A phenylalanine on a helix, with an alanine just before it and a glutamine three residues on, is the landmark of this site on ribosomal protein S12 from Euplotidae, a protein of the small ribosomal subunit. The binder is a nanobody. Nothing here was tested at the bench: the structures are computed, and every effect on binding is a model's prediction.

Target, 40S ribosomal protein S12: MADTEDVAALPKPEEKKQEKSILTELPKVIQKSQINDGLVHGLNEVVKALDRKEAQLCLLADDCAEDKYKVLVEAFCHQNNIPLIHVSERNKLGEWLGYFKRDEEGKIRKLRGVSSCALKEFGESTSALEYVLNYAKEEARHN
Starting nanobody: DVQLQASGGGSVQAGGSLRLSCVASQNGLFSGISGWYRQVPGSQRERVALIYRDVTLYAGSVEGRFTISRDNAKNSIYLQMNNLKPEDSAVYYCRALLSRDYWGQGTQVTVSS

Co-folded model of the target and the binder:
Amino acid sequence: MADTEDVAALPKPEEKKQEKSILTELPKVIQKSQINDGLVHGLNEVVKALDRKEAQLCLLADDCAEDKYKVLVEAFCHQNNIPLIHVSERNKLGEWLGYFKRDEEGKIRKLRGVSSCALKEFGESTSALEYVLNYAKEEARHN
Amino acid sequence: DVQLQASGGGSVQAGGSLRLSCVASQNGLFSGISGWYRQVPGSQRERVALIYRDVTLYAGSVEGRFTISRDNAKNSIYLQMNNLKPEDSAVYYCRALLSRDYWGQGTQVTVSS
């Protein structure tokens, strides 16, 4: 019984792994949630999901123009023990949700900012989801 | 013993008004998210109105007709209900959400057509 790694096979080069960050992994979790109809946005829908403890993760933009919206969402997440991740810009969250159009040159146009969303379903477990949930736990410890 | 005491319910004809009150037994119970919920037997409790600091939020079915308020000096929250409809009939519960979830005993609102 001969091993295929003997004389005839060259060692394969080790593939370079892409470094994970919240910016690379969160969009994957968002997309999976959307495919599973598990993502809501808008103040009333987000609050409903948080209040009923149906949300498993909440995202909130730091540049949300309405302080009352931000204050209420943060309070609900804290008081119902729902993981919260802050995203720097409404436009980033809107981009990840696909709220834009592309022109013929492929440039993003008519981007709609999103202040917050709640993820009620993640779909199948992925390494991206594990990364994002761990990130949310680390962020809660520093708050 | 921490208690929320709800009152002000009753029977009223459609188009009428009622004012609900909820008094907390200790100071600071309404410093977190507070509000009013309602329930018809056999159904899930439904959010009616929330208040947190100076932020209020209403269910769409009651917006423009109901007003929530808080009086910290009296350890109370209130729900002013105007232009009542038969579908508003329910047991109304006040809630104080802090480190623990506190609920009042409920007060019945019955709106006849």

The landmark is Phe76. Around it lie the target's Val71, Leu72, Ala75 and Gln79, with Val47 and Asp51 on another helix and Lys68 at the edge. In the starting model, the binder's Ile33 (CDR1) and Leu50 (CDR2) pack against Phe76, CDR2 residues Tyr52, Val55 and Leu57 cover the Val71/Leu72 side, and Arg95 (CDR3) forms a salt bridge with Asp51. Leu97 (CDR3) rests on Phe76 and Gln79.

The first mutant combined L98H and R100G, both in CDR3. For the binder carrying them, association with the target was predicted to be favored over the template, and the pair was carried forward. Leu98 had only grazed the target's Gln79, and His98 did no more; position 100 had no lasting contact before or after. The contacts therefore do not explain the gain, nor which mutation supplied it.

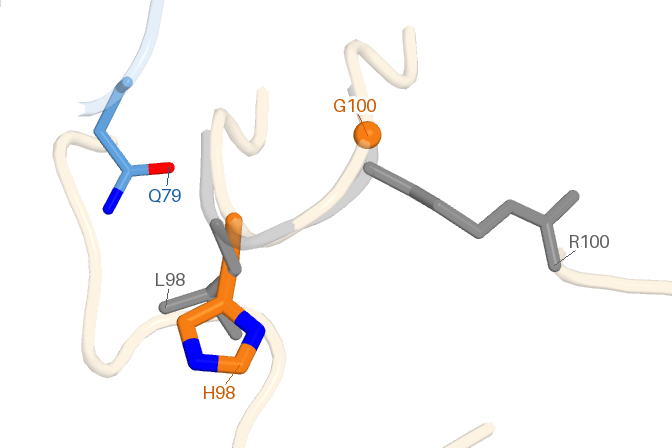
L98H and R100G near the target's Gln79, with the old side chains in gray, the new ones in orange and the target's residues in blue. Each close-up shows one of several predicted models, with close polar atoms joined by dashes; the description keeps to bonds found in a majority of the models.

I33P, in CDR1, and R95S, in CDR3, were evaluated together for their effect on binding, and the predicted call was strongly unfavorable; the template stayed. Ile33 had packed on the target's Ala75 and Phe76, and Arg95 had paired with Asp51. The mutant gave no pose worth trusting. Serine has no charge to offer Asp51, which may have contributed, but the two changes cannot be separated.

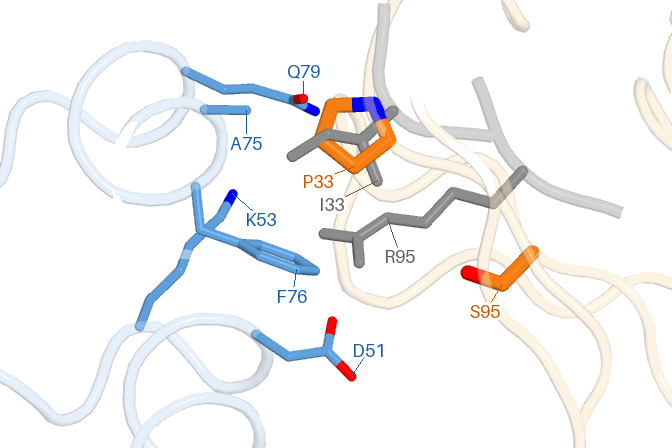
I33P and R95S beside the target's Asp51, Lys53, Ala75, Phe76 and Gln79.

Next came I33S with S99H, computed against the template; the predicted outcome was heavily negative for binding, and the template was kept. Ile33 was the residue with the larger stake, sitting on Ala75 and Phe76, whereas Ser99 in CDR3 only brushed Gln79. The small, polar Ser33 probably gives up greasy contact with the phenylalanine, though the model could not place this mutant reliably.

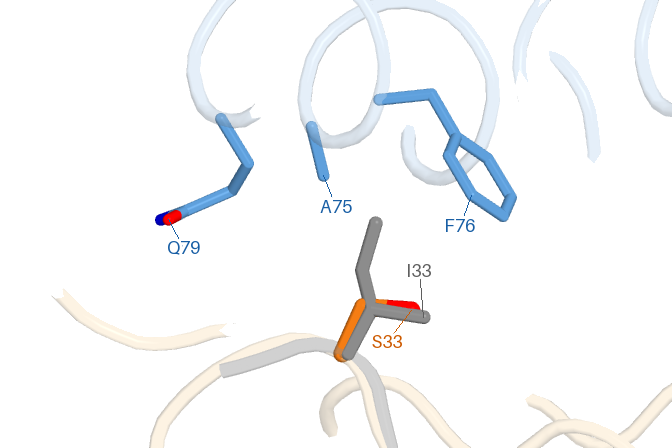
I33S laid onto the template's pose, with the target's Ala75, Phe76 and Gln79.

The same two positions were then changed to I33Y and S99I. For this binder, association with the target was predicted to be strongly disfavored relative to the template, which remained in place. Tyr33 is aromatic but much bulkier than the isoleucine that had packed on Ala75 and Phe76, so crowding is a plausible cause. With no dependable pose, and Ile99 changed as well, that stays a guess.

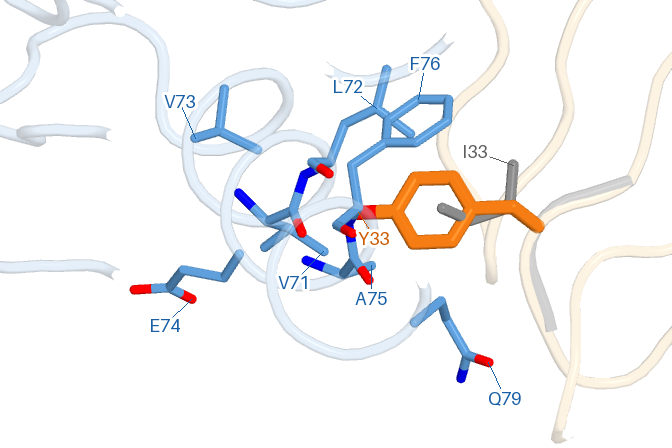
I33Y laid onto the template's pose, with target residues Val71 to Phe76 and Gln79.

L57F, in CDR2, and R95N, in CDR3, were evaluated as a pair, and the predicted call was strongly unfavorable, so neither was kept. Leu57 had nestled against the target's Val47 and Leu72, while Arg95 held its salt bridge to Asp51. Asparagine is neutral and cannot replace that charge pairing, a likely part of the loss. No credible pose emerged to show how Phe57 fared.

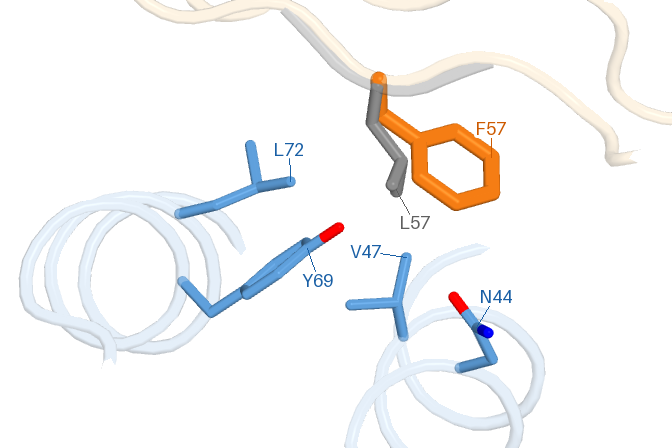
L57F laid onto the template's pose, near the target's Asn44, Val47, Tyr69 and Leu72.

V55A, in CDR2, and H98S, in CDR3, were computed vs. the template; the predicted outcome was positive for binding, and both entered the template. Ala55 still packed on the target's Lys68, as Val55 had. Ser98 made a backbone hydrogen bond to Gln79, where His98 had only skimmed it. Tyr52 also gained contact with Leu72, while Leu97 let go of Phe76. The new hydrogen bond may have helped, but the mutations were not tested apart.

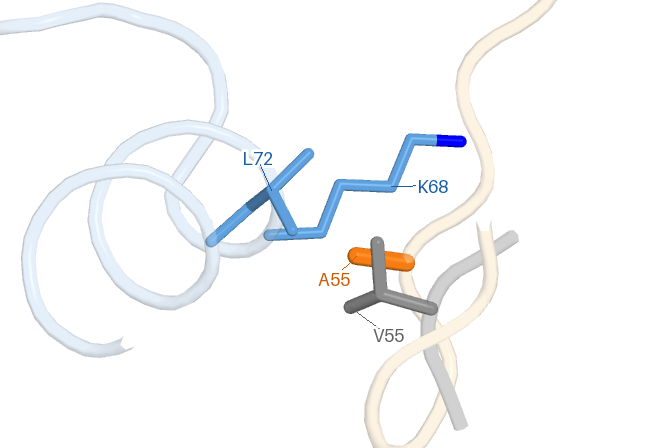
V55A near the target's Lys68 and Leu72.

I33M and L57Y followed. For the binder carrying them, association with the target was predicted to be far weaker than for the template, which was retained. Ile33 had covered Ala75 and Phe76; Leu57 had packed on Leu43, Val47 and Leu72. Methionine is also hydrophobic, so loss of greasy character at 33 cannot be the explanation. Tyr57 brings a polar hydroxyl to an apolar area, a possible cost, but the modelled complex was too uncertain to judge.

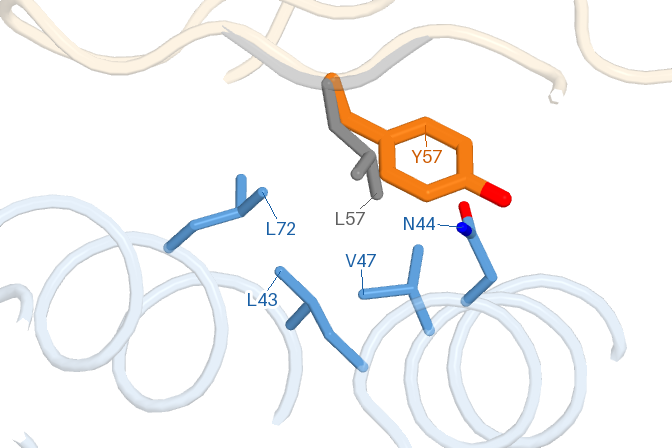
L57Y laid onto the template's pose, with the target's Leu43, Asn44, Val47 and Leu72.

I33R and Y52L were evaluated together, and the predicted call was strongly unfavorable; the template did not change. Ile33 had lain on Ala75 and Phe76, and Tyr52, in CDR2, on Val71, Leu72 and Ala75. Arg33 would set a positive charge against an apolar surface, the likelier source of trouble. The loss of the aromatic ring at 52 may also matter, and the model offered no firm pose to decide.

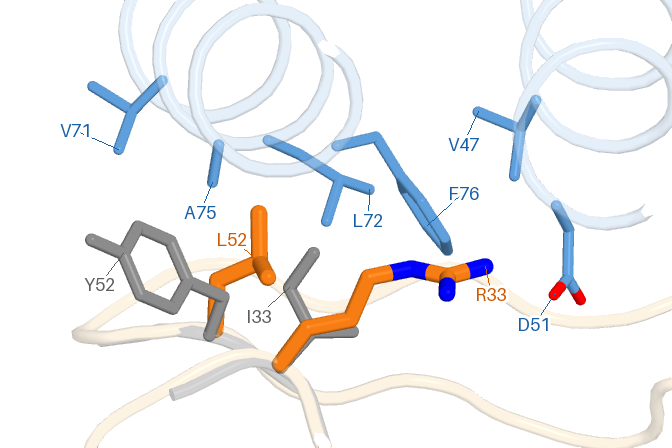
I33R and Y52L laid onto the template's pose, near the target's Val47, Asp51, Val71, Leu72, Ala75 and Phe76.

R53Y, in CDR2, and L97T, in CDR3, were computed vs. the template, and the predicted outcome was sharply negative for binding, so both were dropped. Arg53 had packed on Val71, but Tyr53 found no lasting partner. Leu97 had packed on Gln79; Thr97 made a hydrogen bond to it instead. Ile33 even picked up Leu72. One new polar contact perhaps did not repay the lost packing, though neither mutation can be blamed alone.

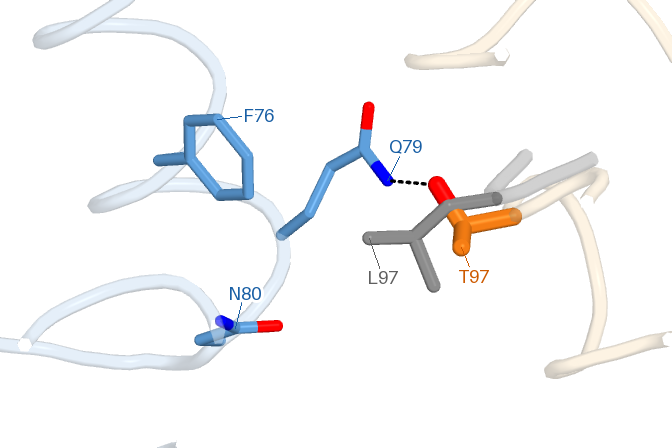
L97T beside the target's Phe76, Gln79 and Asn80.

The next mutant changed neighbors in CDR3, L97D and S98N. For this binder, association with the target was predicted to be strongly disfavored relative to the template, which stood. Asp97 merely grazed Gln79 and Asn80 where Leu97 had packed on Gln79, and Asn98 lost the backbone hydrogen bond that Ser98 had made to that same glutamine. The binder shifted on the surface, and Arg53 came away from Val71. A charged side chain is probably a poor stand-in for leucine here.

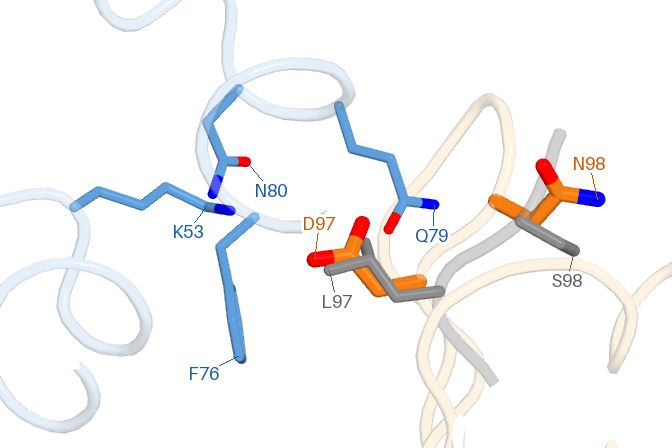
L97D and S98N around the target's Lys53, Phe76, Gln79 and Asn80.

I33Y returned, this time with Y52H, and the predicted call on binding was strongly unfavorable; the template persisted. Ile33 had packed on Ala75 and Phe76, Tyr52 on Val71, Leu72 and Ala75. Histidine is smaller and more polar than tyrosine, so it may cover that apolar trio less well. Tyr33 had already appeared in a losing pair, and again no reliable pose was obtained.

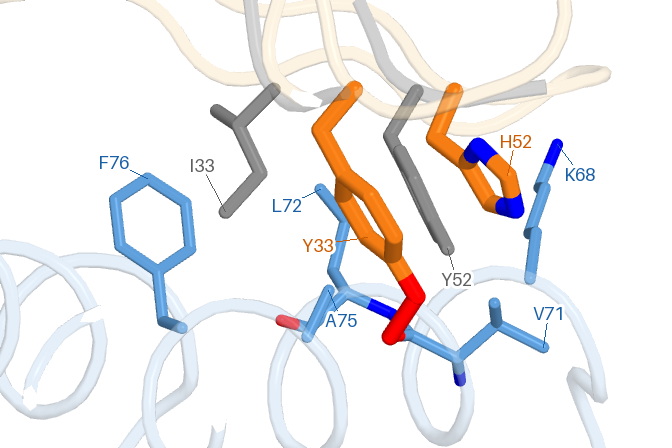
Y52H and I33Y with the target's Lys68, Val71, Leu72, Ala75 and Phe76.

L57F was tried again, now with S98G, and computed vs. the template; the predicted outcome was flat for binding, so the template was left as it was. Phe57 packed on Lys68, Tyr69 and Leu72 in place of Leu57's Leu43, Val47 and Leu72. Gly98 lost the backbone hydrogen bond to Gln79, but Thr56 gained one to Lys68. Tyr52 and Arg53 each gave up a contact, and Arg95 now sat near the like-charged Lys53. Gains and losses seem roughly to cancel.

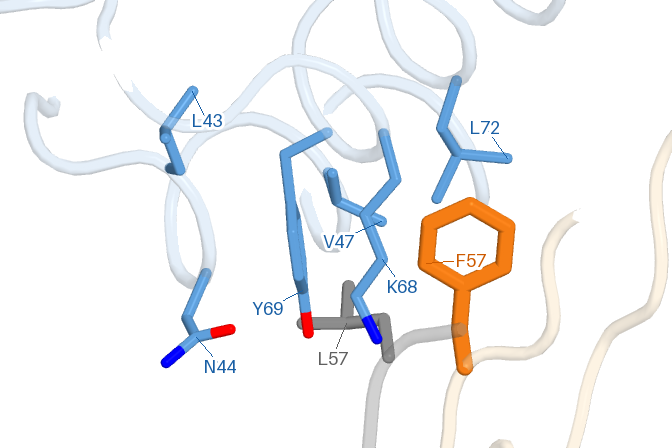
L57F among the target's Leu43, Asn44, Val47, Lys68, Tyr69 and Leu72.

L57R, again with S98G, gave a binder whose association with the target was predicted to be strongly disfavored relative to the template, which was kept. Leu57 had packed on Leu43, Val47 and Leu72. Since Gly98 had been tolerated beside Phe57, suspicion falls on Arg57, whose charge suits that apolar contact poorly. The pose itself was not reliable.

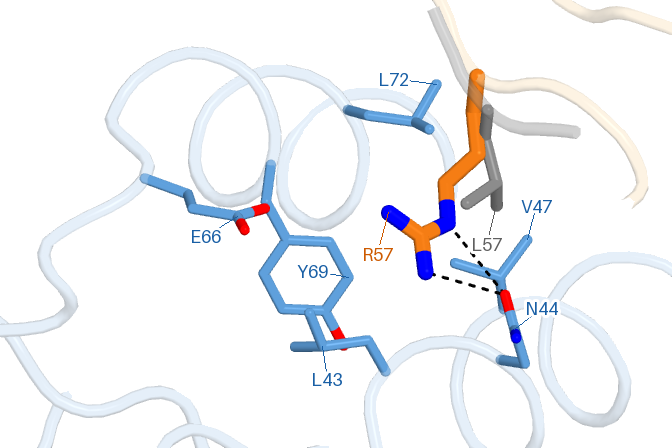
L57R near the target's Leu43, Asn44, Val47, Glu66, Tyr69 and Leu72.

Y58V, at the end of CDR2, and L97D were evaluated together, and the predicted call was strongly unfavorable; the template held. Tyr58 had only touched the edge of Asn44, while Leu97 had packed on Gln79. Asp97 had now featured in two heavy losses with different partners, which makes its negative charge the likelier problem, although the model could not settle this complex.

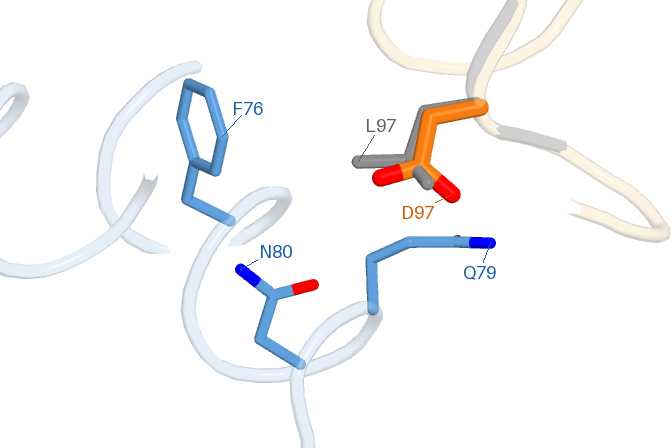
L97D laid onto the template's pose, with the target's Phe76, Gln79 and Asn80.

Y52R and R53H, side by side in CDR2, were computed vs. the template, with a predicted outcome strongly negative for binding, and neither was adopted. Tyr52 had covered Val71, Leu72 and Ala75, and Arg53 had added packing on Val71. Arg52 would swap an aromatic ring for a charge over apolar residues, a reasonable suspect, but no trustworthy pose shows what happened.

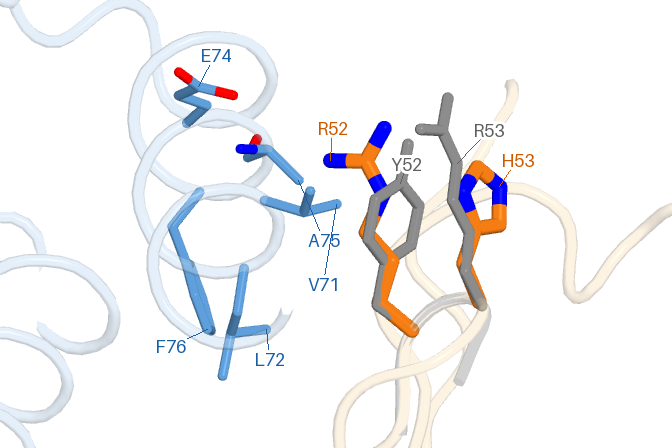
Y52R and R53H laid onto the template's pose, near the target's Val71, Leu72, Glu74, Ala75 and Phe76.

The mutant with I33E and R95D was next. For this binder, association with the target was predicted to be strongly disfavored relative to the template, which stayed. Ile33 had packed on Ala75 and Phe76, and Arg95 had bridged to Asp51. Asp95 would face that aspartate with the same negative charge, so repulsion is a likely factor. Glu33 changed too, and the pose was not dependable.

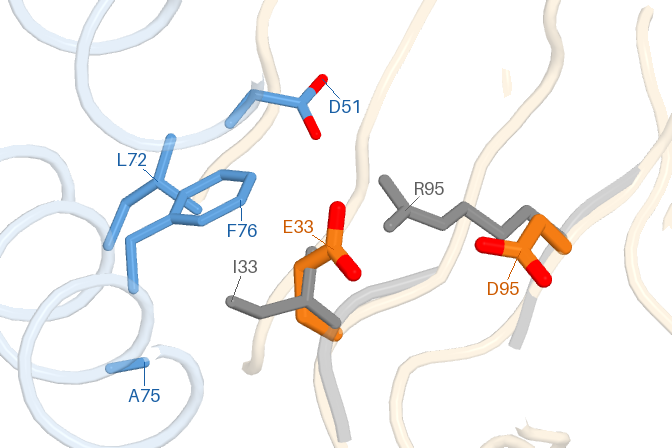
I33E and R95D laid onto the template's pose, with the target's Asp51, Leu72, Ala75 and Phe76.

A55Y and L57F, both in CDR2, were evaluated together, and the predicted call was favorable; both were carried into the template. Tyr55 packed on Lys68 and Val71, where Ala55 had reached only Lys68. Phe57 kept Leu72 and added Lys68, giving up Leu43 and Val47. Thr56 gained a backbone hydrogen bond to Lys68, Leu50 reached Leu72, and Leu97 regained Phe76. Against that, Arg47 lost a hydrogen bond to Asn44, and Tyr52 and Arg53 each lost a contact. The wider aromatic surface may account for the gain, as a joint effect.

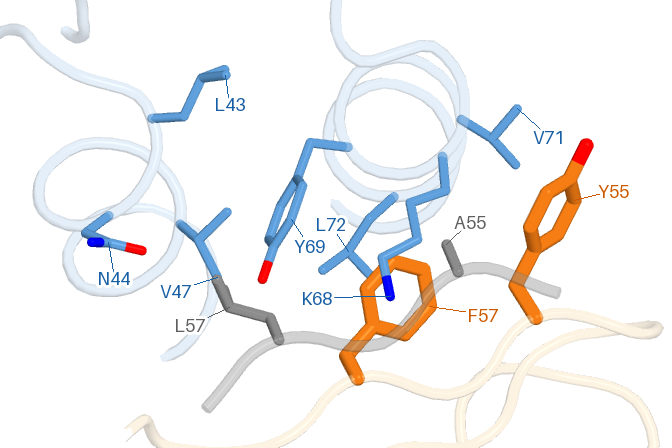
L57F and A55Y with the target's Leu43, Asn44, Val47, Lys68, Tyr69, Val71 and Leu72.

That last mutant is the best design of the run, predicted to bind far better than the starting nanobody, with moderate confidence in its modelled interface.

Final nanobody: DVQLQASGGGSVQAGGSLRLSCVASQNGLFSGISGWYRQVPGSQRERVALIYRDYTFYAGSVEGRFTISRDNAKNSIYLQMNNLKPEDSAVYYCRALSSGDYWGQGTQVTVSS

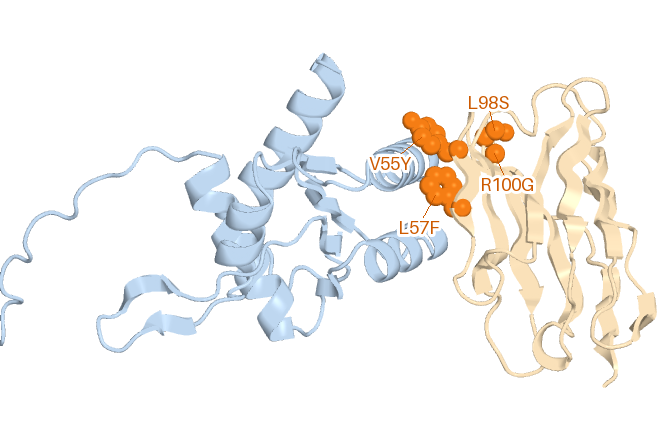
The whole final complex, target in pale blue and binder in pale orange, with the side chains that differ from the start as orange spheres.

What the predictions favor is an apolar center held in place by charge at its rim. Position 33 carries the contact with Ala75 and Phe76, and isoleucine is the residue to keep: proline, serine, tyrosine, methionine, arginine and glutamate all appeared in heavy losses, though always beside a second mutation. Position 52 favors tyrosine over leucine, histidine or arginine, with the same caveat. Position 95 calls for arginine opposite Asp51; serine, asparagine and aspartate each featured in a large loss. At 97, leucine is the safe choice, and aspartate looks poor. Position 57 accepts leucine or phenylalanine against Leu72, while arginine is best avoided and tyrosine remains doubtful. Position 55 is more forgiving: alanine and tyrosine both came through in winning pairs, and tyrosine spreads over Lys68 and Val71. Position 98 tolerates small residues near Gln79. Above all, the predictions advise against placing new charge over the apolar helix surface or removing the positive charge that faces Asp51.